Q: How does this starting nanobody sit on its target, a Sel1 repeat protein from Spirochaetota?

Target, possibly a single domain: MIKKGNDKKRTVDSKTRVQLIRKGNEFFTEGNIPAAEKIFLTTDYKDGLVRLGDYYMGKSDIEKACDMYFKSENSSKIEEFCKYSAKVIQKWLKDDDDDAVVDKIIITK

Starting nanobody: QVQLVESGGGSVQAGGSLRLSCAASGRISKKVLYAWFRQAPGKERENVAVILNSSTSTYYAESVKGRFTISRDNAKNTVYLQMNSLKPEDTAVYYCAAIYLSSIRSSSSGDNYYWGQGTQVTVSS

The two are predicted to dock like this:
Amino acid sequence: MIKKGNDKKRTVDSKTRVQLIRKGNEFFTEGNIPAAEKIFLTTDYKDGLVRLGDYYMGKSDIEKACDMYFKSENSSKIEEFCKYSAKVIQKWLKDDDDDAVVDKIIITK
Amino acid sequence: QVQLVESGGGSVQAGGSLRLSCAASGRISKKVLYAWFRQAPGKERENVAVILNSSTSTYYAESVKGRFTISRDNAKNTVYLQMNSLKPEDTAVYYCAAIYLSSIRSSSSGDNYYWGQGTQVTVSS
């Protein structure tokens, strides 16, 4: 008689994921951001990722804030971040254009 | 230092399509956000689309949603803007811009962003 094949184990179920997210939220509240971040990334907890984005924005860590918002796939937060970024670039382009005009006037004799 | 060169502009009839390219050269050692801007005559530059160099996530201005697609090819260090269903109001000089994410909160430009000379797009009826 042919022997059995291998049984498949199930991956982490939804109850275990919920418990991990609760632990991640506890870490976030306690200020243990690295632990919270690891959990939120592992569980793909979108609301947690948005909260990390907001946290990093408040710390002026724009690179991490962007990474969290884009991984959250929250279109409202991504739109806000991109509009802010576009306004910064637009202001810098205008400031540089204005400075170039002033420099030409001063340099030209 | 990063240099940006746009290409692919030209004249097309309304309803037509164009594909713009933005080739980036030089060393990119930080996360960069790429954006397309356009400037129509007598108007200020406006953002058209944004893409992060480490992600497929994108943003579009409302006036171009569903018609324009931004994409990137990291192997070629190139960003694209596919423009479909073109309208006369899309006529503008199109600029590619790049900004280091670490610089976005800065009050001064310094060497924290780059932009090209632009490429003309003309859409006639």
């Amino acid at each position: 008689m042919i022997k059995k094949g291998n049984d498949k184990k199930r991956t982490v179920d939804s109850k275990t994921r919920v418990q991990l997210i609760r632990k991640g939220n506890e870490f976030f509240t306690e200020g243990n951001i690295p632990a919270a971040e690891k959990i939120f990334l592992t569980t793909d907890y979108k609301d947690g990722l948005v909260r990390l984005g907001d946290y990093y924005m408040g710390k002026s860590d724009i690179e991490k804030a962007c990474d969290m918002y884009f991984k959250s796939e929250n279109s409202s937060k991504i739109e806000e971040f991109c509009k802010y970024s576009a306004k910064v670039i637009q202001k810098w382009l205008k400031d540089d254009d204005d400075d170039a005009v002033v420099d030409k006037i001063i340099i030209t004799k | 230092q990063v240099q940006l060169v746009e290409s692919g502009g030209g004249s097309v009839q309304a309803g037509g399509s164009l594909r713009l390219s933005c080739a980036a050269s030089g060393r990119i050692s930080k996360k960069v956000l790429y954006a397309w801007f356009r400037q129509a005559p007598g108007k200020e530059r406006e953002n058209v689309a944004v893409i992060l160099n480490s992600s497929t996530s994108t943003y579009y201005a409302e006036s171009v949603k569903g018609r324009f697609t931004i994409s990137r090819d990291n192997a070629k260090n190139t960003v694209y803007l596919q423009m479909n269903s073109l309208k006369p109001e899309d006529t503008a000089v199109y600029y590619c811009a790049a900004i280091y994410l670490s610089s976005i909160r800065s009050s001064s430009s310094g060497d924290n962003y780059y932009w090209g000379q632009g490429t003309q797009v003309t859409v006639s009826s």

A: Its CDR2, CDR3 and framework lie against target helices. Numbering each chain sequentially, binder Val50 and Tyr59 meet target Cys82, while binder Ile99 and Tyr113 meet target Trp92. All structures and binding outcomes here are computer predictions, not measurements.

Q: The opening round is L33N+Y113D. Binder Leu33 grazes target Phe81 and Ser85, while Tyr113 touches target Leu93 and hydrogen-bonds to Trp92 and Asp96. Is this an upgrade or a downgrade?

A: A predicted downgrade, so the starting design remains the parent sequence. The variant cannot be placed reliably, leaving no contacts to explain why.

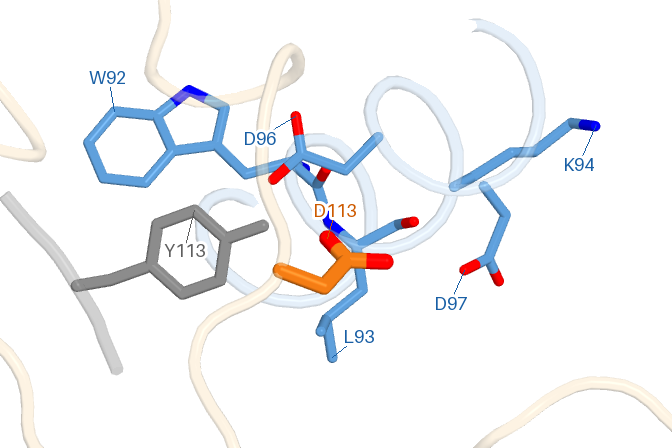
Y113D, overlaid on the earlier pose, with the old side chain gray, the new orange, and target residues including Trp92 and Asp96 blue. Throughout, dashed lines are the polar contacts of just the one model drawn; the description keeps to bonds found in a majority of the models.

Q: Binder Ile99 touches target Ile89 and Trp92. Is I99Y better, worse or the same?

A: About the same in predicted binding, so it is dropped. Tyrosine hydrogen-bonds to target Ser85 but leaves Trp92, perhaps an even trade.

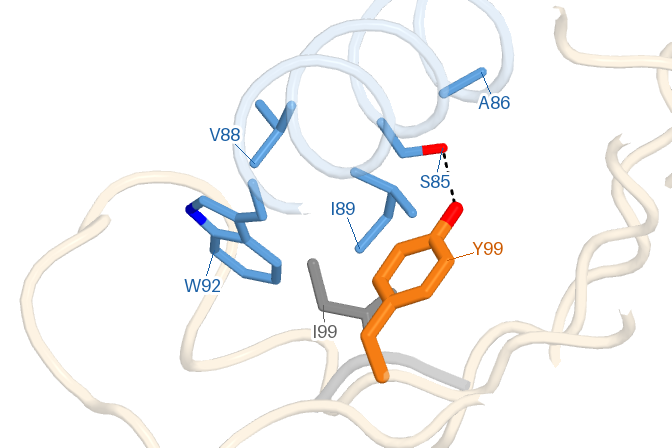
I99Y beside target Ser85, Ile89 and Trp92.

Q: Binder Ile104 rests against target Ile62, Tyr84 and Val88. Would I104L mature affinity?

A: Yes, predicted affinity improves, and it joins the parent sequence. Leucine keeps target Ile62 and Val88, adds Ser85, and hydrogen-bonds through its backbone to Tyr84. Branching farther from the backbone may suit this helical surface.

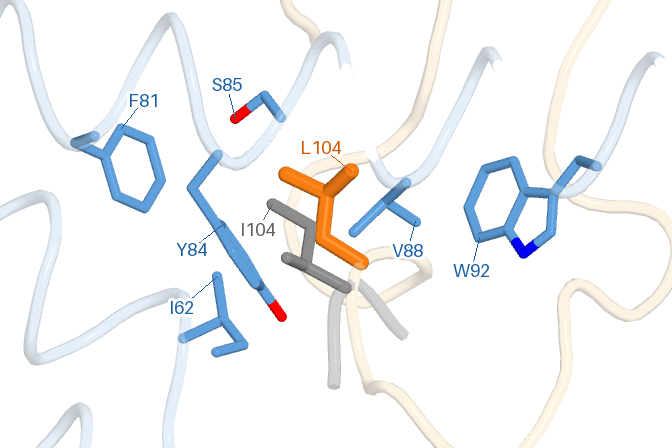
I104L among target Ile62, Tyr84, Ser85 and Val88.

Q: Binder Leu33 skims target Ser85 and Ile89, and Ser102 touches target Glu63. Would L33D+S102R loosen the hold?

A: Yes, the modelled hold loosens greatly, and both are discarded. No dependable pose emerges. Both polar replacements of Leu33 accompany setbacks, but neither comes alone.

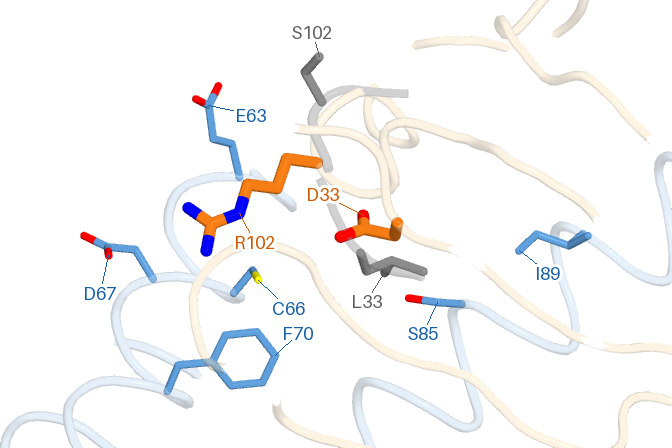
L33D+S102R with target Glu63, Ser85 and Ile89.

Q: Binder Ile99 meets target Ile89 and Trp92, and Leu101 meets target Cys66 and Phe81. Might I99V+L101I bind more poorly?

A: No, it is predicted to bind far better, and both carry forward. These positions keep the same partners, so contacts alone don't explain the gain; a closer hydrophobic fit is possible.

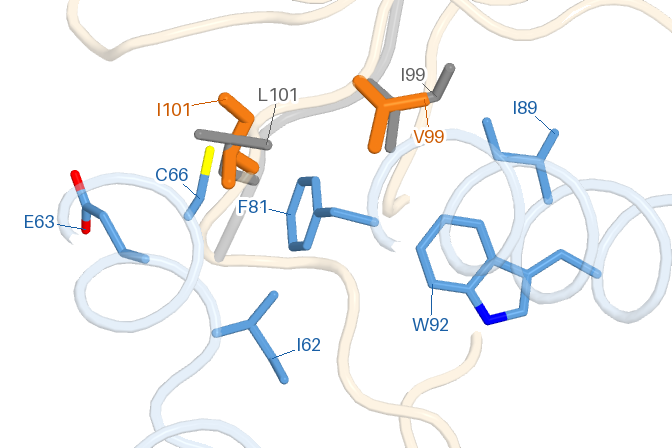
I99V+L101I against target Cys66, Phe81, Ile89 and Trp92.

Q: Binder Thr58 grazes target Glu79 and Cys82; Tyr113 touches target Trp92 and Leu93 and hydrogen-bonds to Asp96. Is T58A+Y113L an upgrade or a downgrade?

A: A computed upgrade, and both are kept. Ala58 only skims target Glu79, while Leu113 settles against target Ile89 and Trp92. That nonpolar contact may outweigh the lost hydrogen bond, though either substitution could be responsible.

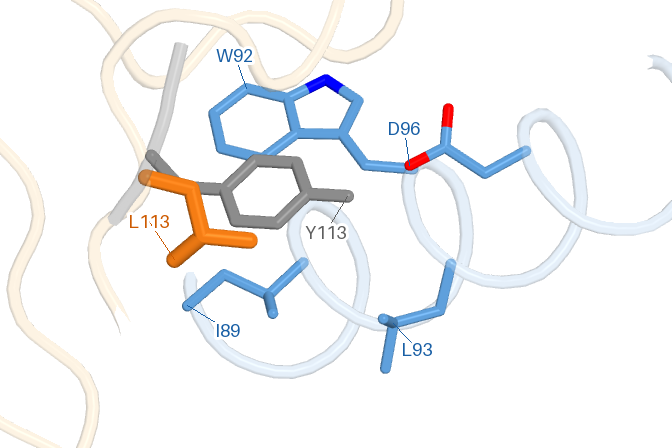
Y113L near target Ile89, Trp92, Leu93 and Asp96.

Q: Binder Gly110 brushes target Trp92. How does G110A compare with the parent sequence?

A: Predicted binding is about the same, so glycine stays. Alanine finds no lasting target contact, which may explain why.

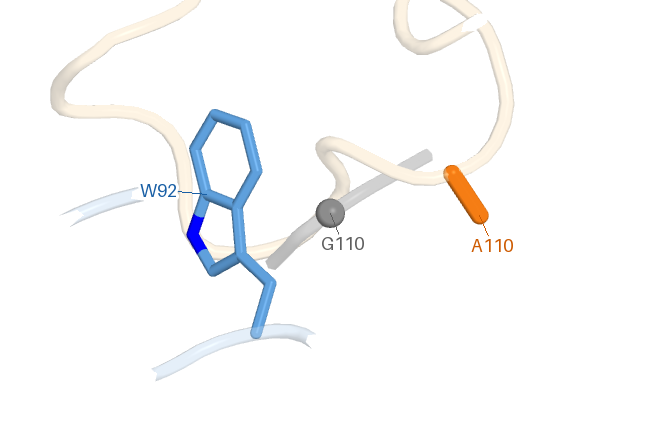
G110A with target Trp92.

Q: Binder Ile101 contacts target Ile62, Cys66 and Phe81, and Ser102 contacts target Glu63. Would I101T+S102L mature affinity?

A: No, predicted affinity erodes sharply, and neither is kept. Thr101 trades those partners for target Glu63, while Leu102 merely grazes target Ile62 and Trp92. Polar threonine probably suits the hydrophobic patch poorly, though its effect isn't isolated.

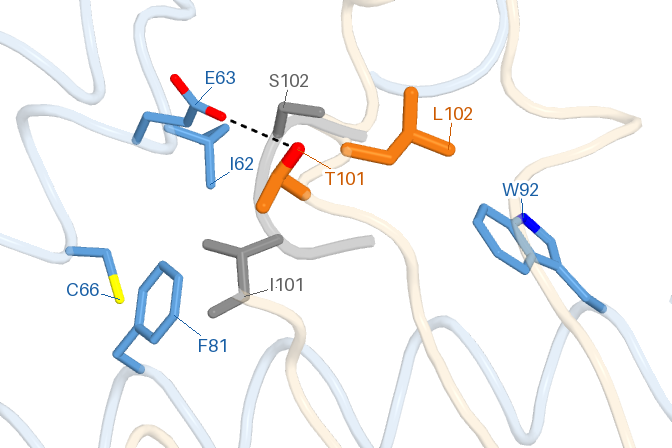
I101T+S102L around target Ile62, Glu63, Cys66 and Phe81.

Q: Binder Leu52 touches target Cys66, and Gly110 skims target Trp92. Would L52V+G110T loosen the hold?

A: No, the modelled hold hardly changes, and the parent sequence stands. Val52 adds target Phe81 and Cys82. Thr110 meets target Trp92 as binder Leu113 leaves it, so gains and losses may cancel.

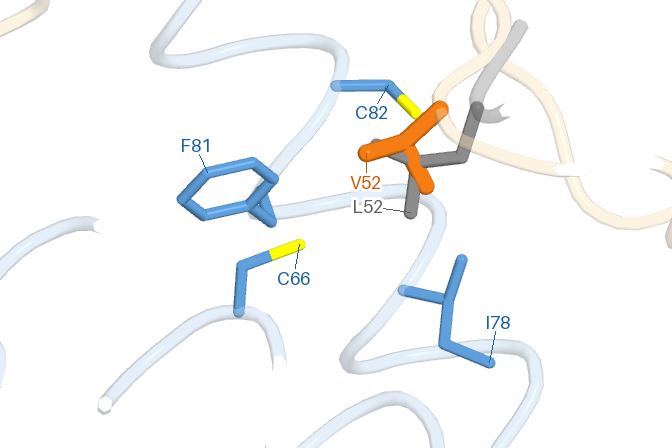
L52V near target Cys66, Phe81 and Cys82.

Q: Binder Ser55 has no stable target partner, and Ser108's backbone hydrogen-bonds to target Trp92. Might S55N+S108D bind more poorly?

A: No, similar binding is expected, and neither is adopted. Asn55 stays unengaged and Asp108 preserves the backbone bond, so these side chains apparently contribute little.

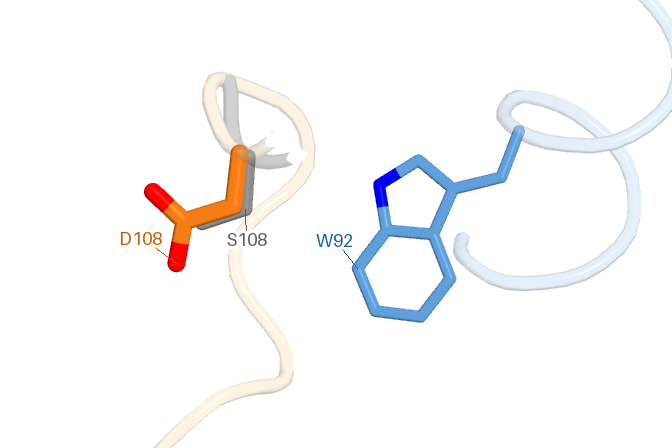
S108D beside target Trp92.

Q: Binder Tyr59 spans target Glu79, Cys82, Lys83 and Ala86. Is Y59R an upgrade or a downgrade?

A: A predicted downgrade, so tyrosine stays. Arginine retains only target Cys82 and Lys83. It likely covers the helix less well than a ring, and its positive charge may be unwelcome beside that lysine.

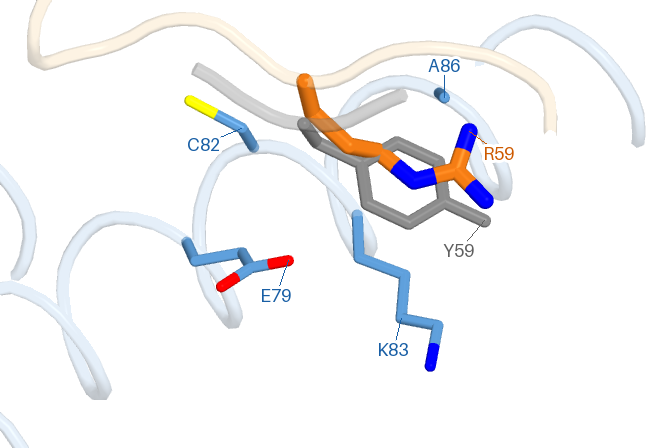
Y59R against target Glu79, Cys82, Lys83 and Ala86.

Q: Binder Val50 touches target Cys82 and Ala86; Leu104 engages target Tyr84, Ser85, Val88 and Trp92. Is V50M+L104V better, worse or the same?

A: Far worse in predicted binding, and both are dropped. Met50 adds target Ser85, while Val104 loses target Trp92 and the hydrogen bond to Tyr84. Methionine may be too long or valine too short; this round cannot separate them.

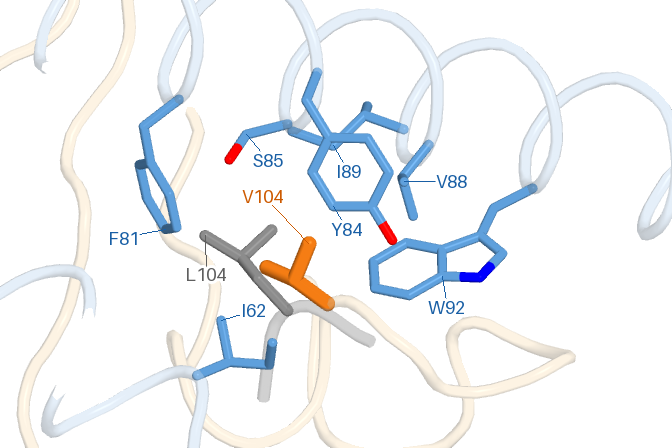
L104V among target Tyr84, Ser85, Val88 and Trp92.

Q: Binder Ser103 grazes target Trp92, to which Ser108's backbone hydrogen-bonds. Would S103R+S108R mature affinity?

A: No, predicted affinity stays roughly flat, and the parent sequence remains. Arg103 makes little contact, while Arg108 hydrogen-bonds to target Asp95's backbone and forms a salt bridge with target Asp99. Competition from water may blunt their benefit.

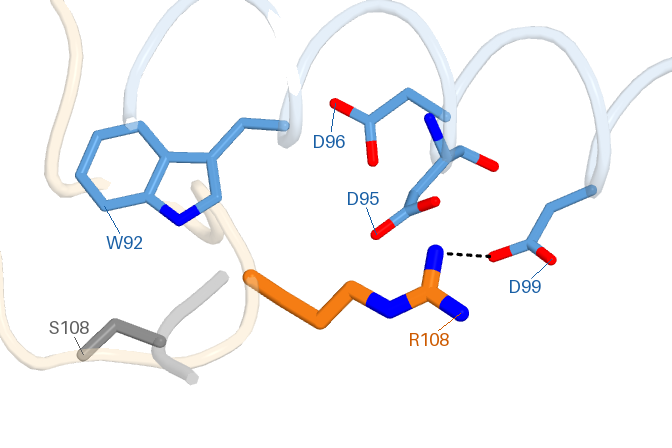
S108R near target Trp92, Asp95 and Asp99.

Q: Binder Tyr59 covers target Glu79, Cys82, Lys83 and Ala86; Ser108 bonds to target Trp92, which Ser109 brushes. Would Y59K+S108L+S109T loosen the hold?

A: Yes, the predicted hold is much looser, and none is kept. Leu108 and Thr109 preserve their contacts, but Lys59 loses target Glu79 and Ala86, as arginine does. That points toward the missing ring without proving it.

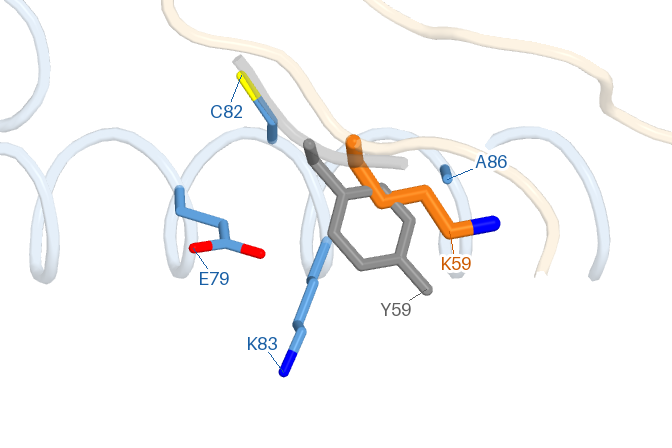
Y59K against target Glu79, Cys82, Lys83 and Ala86.

Q: Binder Ser108 has that bond to target Trp92, which Gly110 lightly touches. Might S108R+G110S bind more poorly?

A: No, similar binding is expected, so nothing carries forward. Arg108 again pairs with target Asp99, and Ser110 skims target Asp96. The salt bridge may only offset the lost backbone bond.

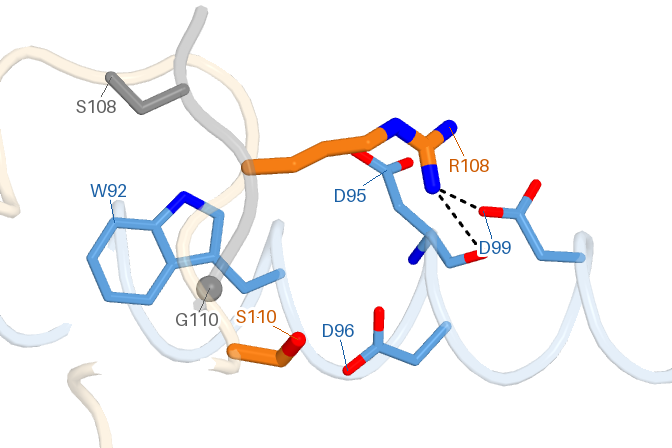
S108R+G110S with target Trp92, Asp95, Asp96 and Asp99.

Q: Alongside those contacts of Ser108 and Gly110, binder Leu113 rests on target Ile89 and Trp92. Is S108G+G110A+L113A an upgrade or a downgrade?

A: A predicted upgrade, giving a new parent sequence. Gly108 and Ala113 only brush target Trp92, but Ala110 meets target Leu93 and hydrogen-bonds through its backbone to Asp96. Binder Arg105 and Ser109 gain hydrogen bonds to target Trp92 and Asp96, respectively. Since G110A alone is neutral, its smaller neighbours may let the loop resettle.

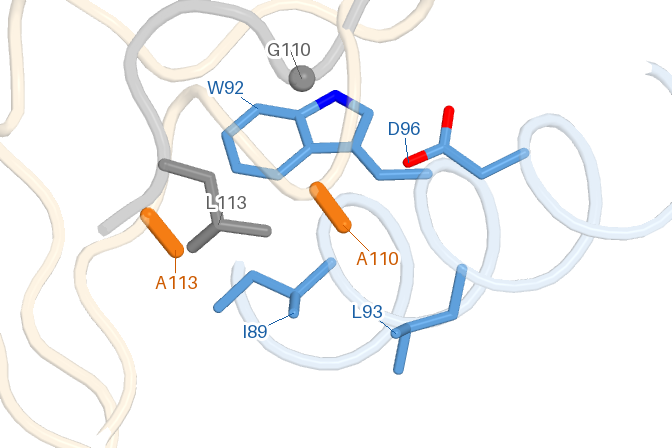
G110A+L113A near target Ile89, Trp92, Leu93 and Asp96.

Q: Binder Leu52 touches target Cys66 and Ile78; Leu104 touches target Ile62, Phe81, Ser85, Val88 and Trp92. Is L52I+L104M better, worse or the same?

A: Predicted binding is worse, so both leucines stay. Ile52 shifts to target Phe70, Phe81 and Cys82, and Met104 exchanges target Phe81 for Ile89. The contacts remain largely hydrophobic and offer no clear cause.

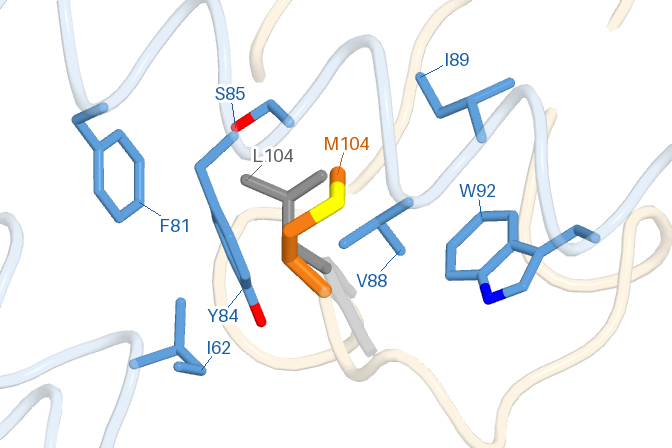
L104M among target Ile62, Phe81, Ile89 and Trp92.

Q: Binder Val50 sits against target Cys82 and Ala86. Would V50M alone mature affinity?

A: No, predicted affinity erodes severely, and valine stays. Methionine adds target Ser85, but binder Tyr59 loses target Ala86 and binder Val99 loses target Ile89. Despite new salt bridges elsewhere, the longer side chain may wedge the surfaces apart.

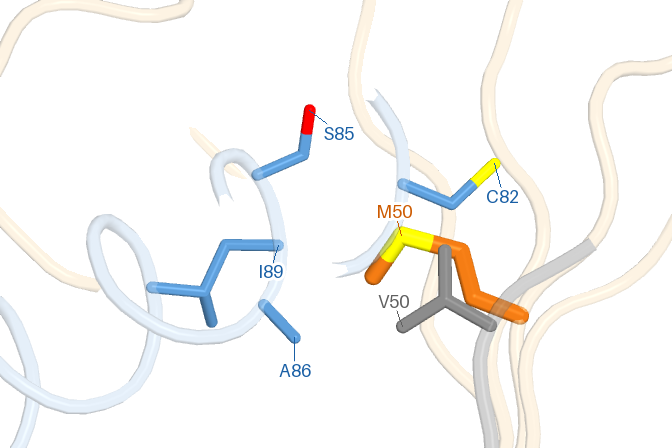
V50M beside target Cys82, Ser85, Ala86 and Ile89.

Q: Which design is best overall?

A: The one carrying T58A+I99V+L101I+I104L+S108G+G110A+Y113A. It is predicted to bind far better than the start, with a confidently modelled interface.

Final sequence: QVQLVESGGGSVQAGGSLRLSCAASGRISKKVLYAWFRQAPGKERENVAVILNSSTSAYYAESVKGRFTISRDNAKNTVYLQMNSLKPEDTAVYYCAAVYISSLRSSGSADNAYWGQGTQVTVSS

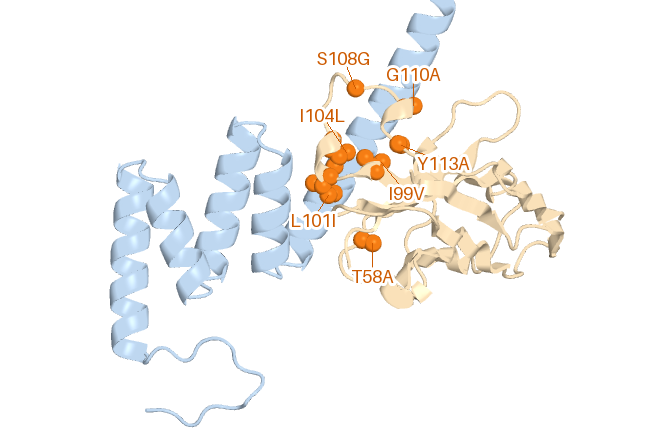
The final complex, target pale blue and binder pale orange, with side chains that differ from the start as orange spheres.

Q: What does this target want from a binder?

A: The predictions favor closely fitted hydrophobic side chains along its helices. Binder Val99 and Ile101, favored as a pair, cover target Ile89, Trp92, Cys66 and Phe81, while binder Leu104 reaches from target Ile62 to Trp92. Around target Cys82 and Ala86, the binder does best with compact Val50 and aromatic Tyr59. Framework Phe37 and Trp115 cover target Ile89 and Leu93, though no round varies them. Small residues at binder positions 108, 110 and 113 are favored together, apparently letting CDR3 hydrogen-bond to target Trp92 and Asp96.

The predictions argue against methionine's bulk at binder position 50 and positive replacements for Tyr59. Less certainly, because these come with other substitutions, they disfavor polar residues at 33 or 101 and valine or methionine at 104. A salt bridge to target Asp99 brings no predicted gain, so fit appears to matter more than added charge pairs.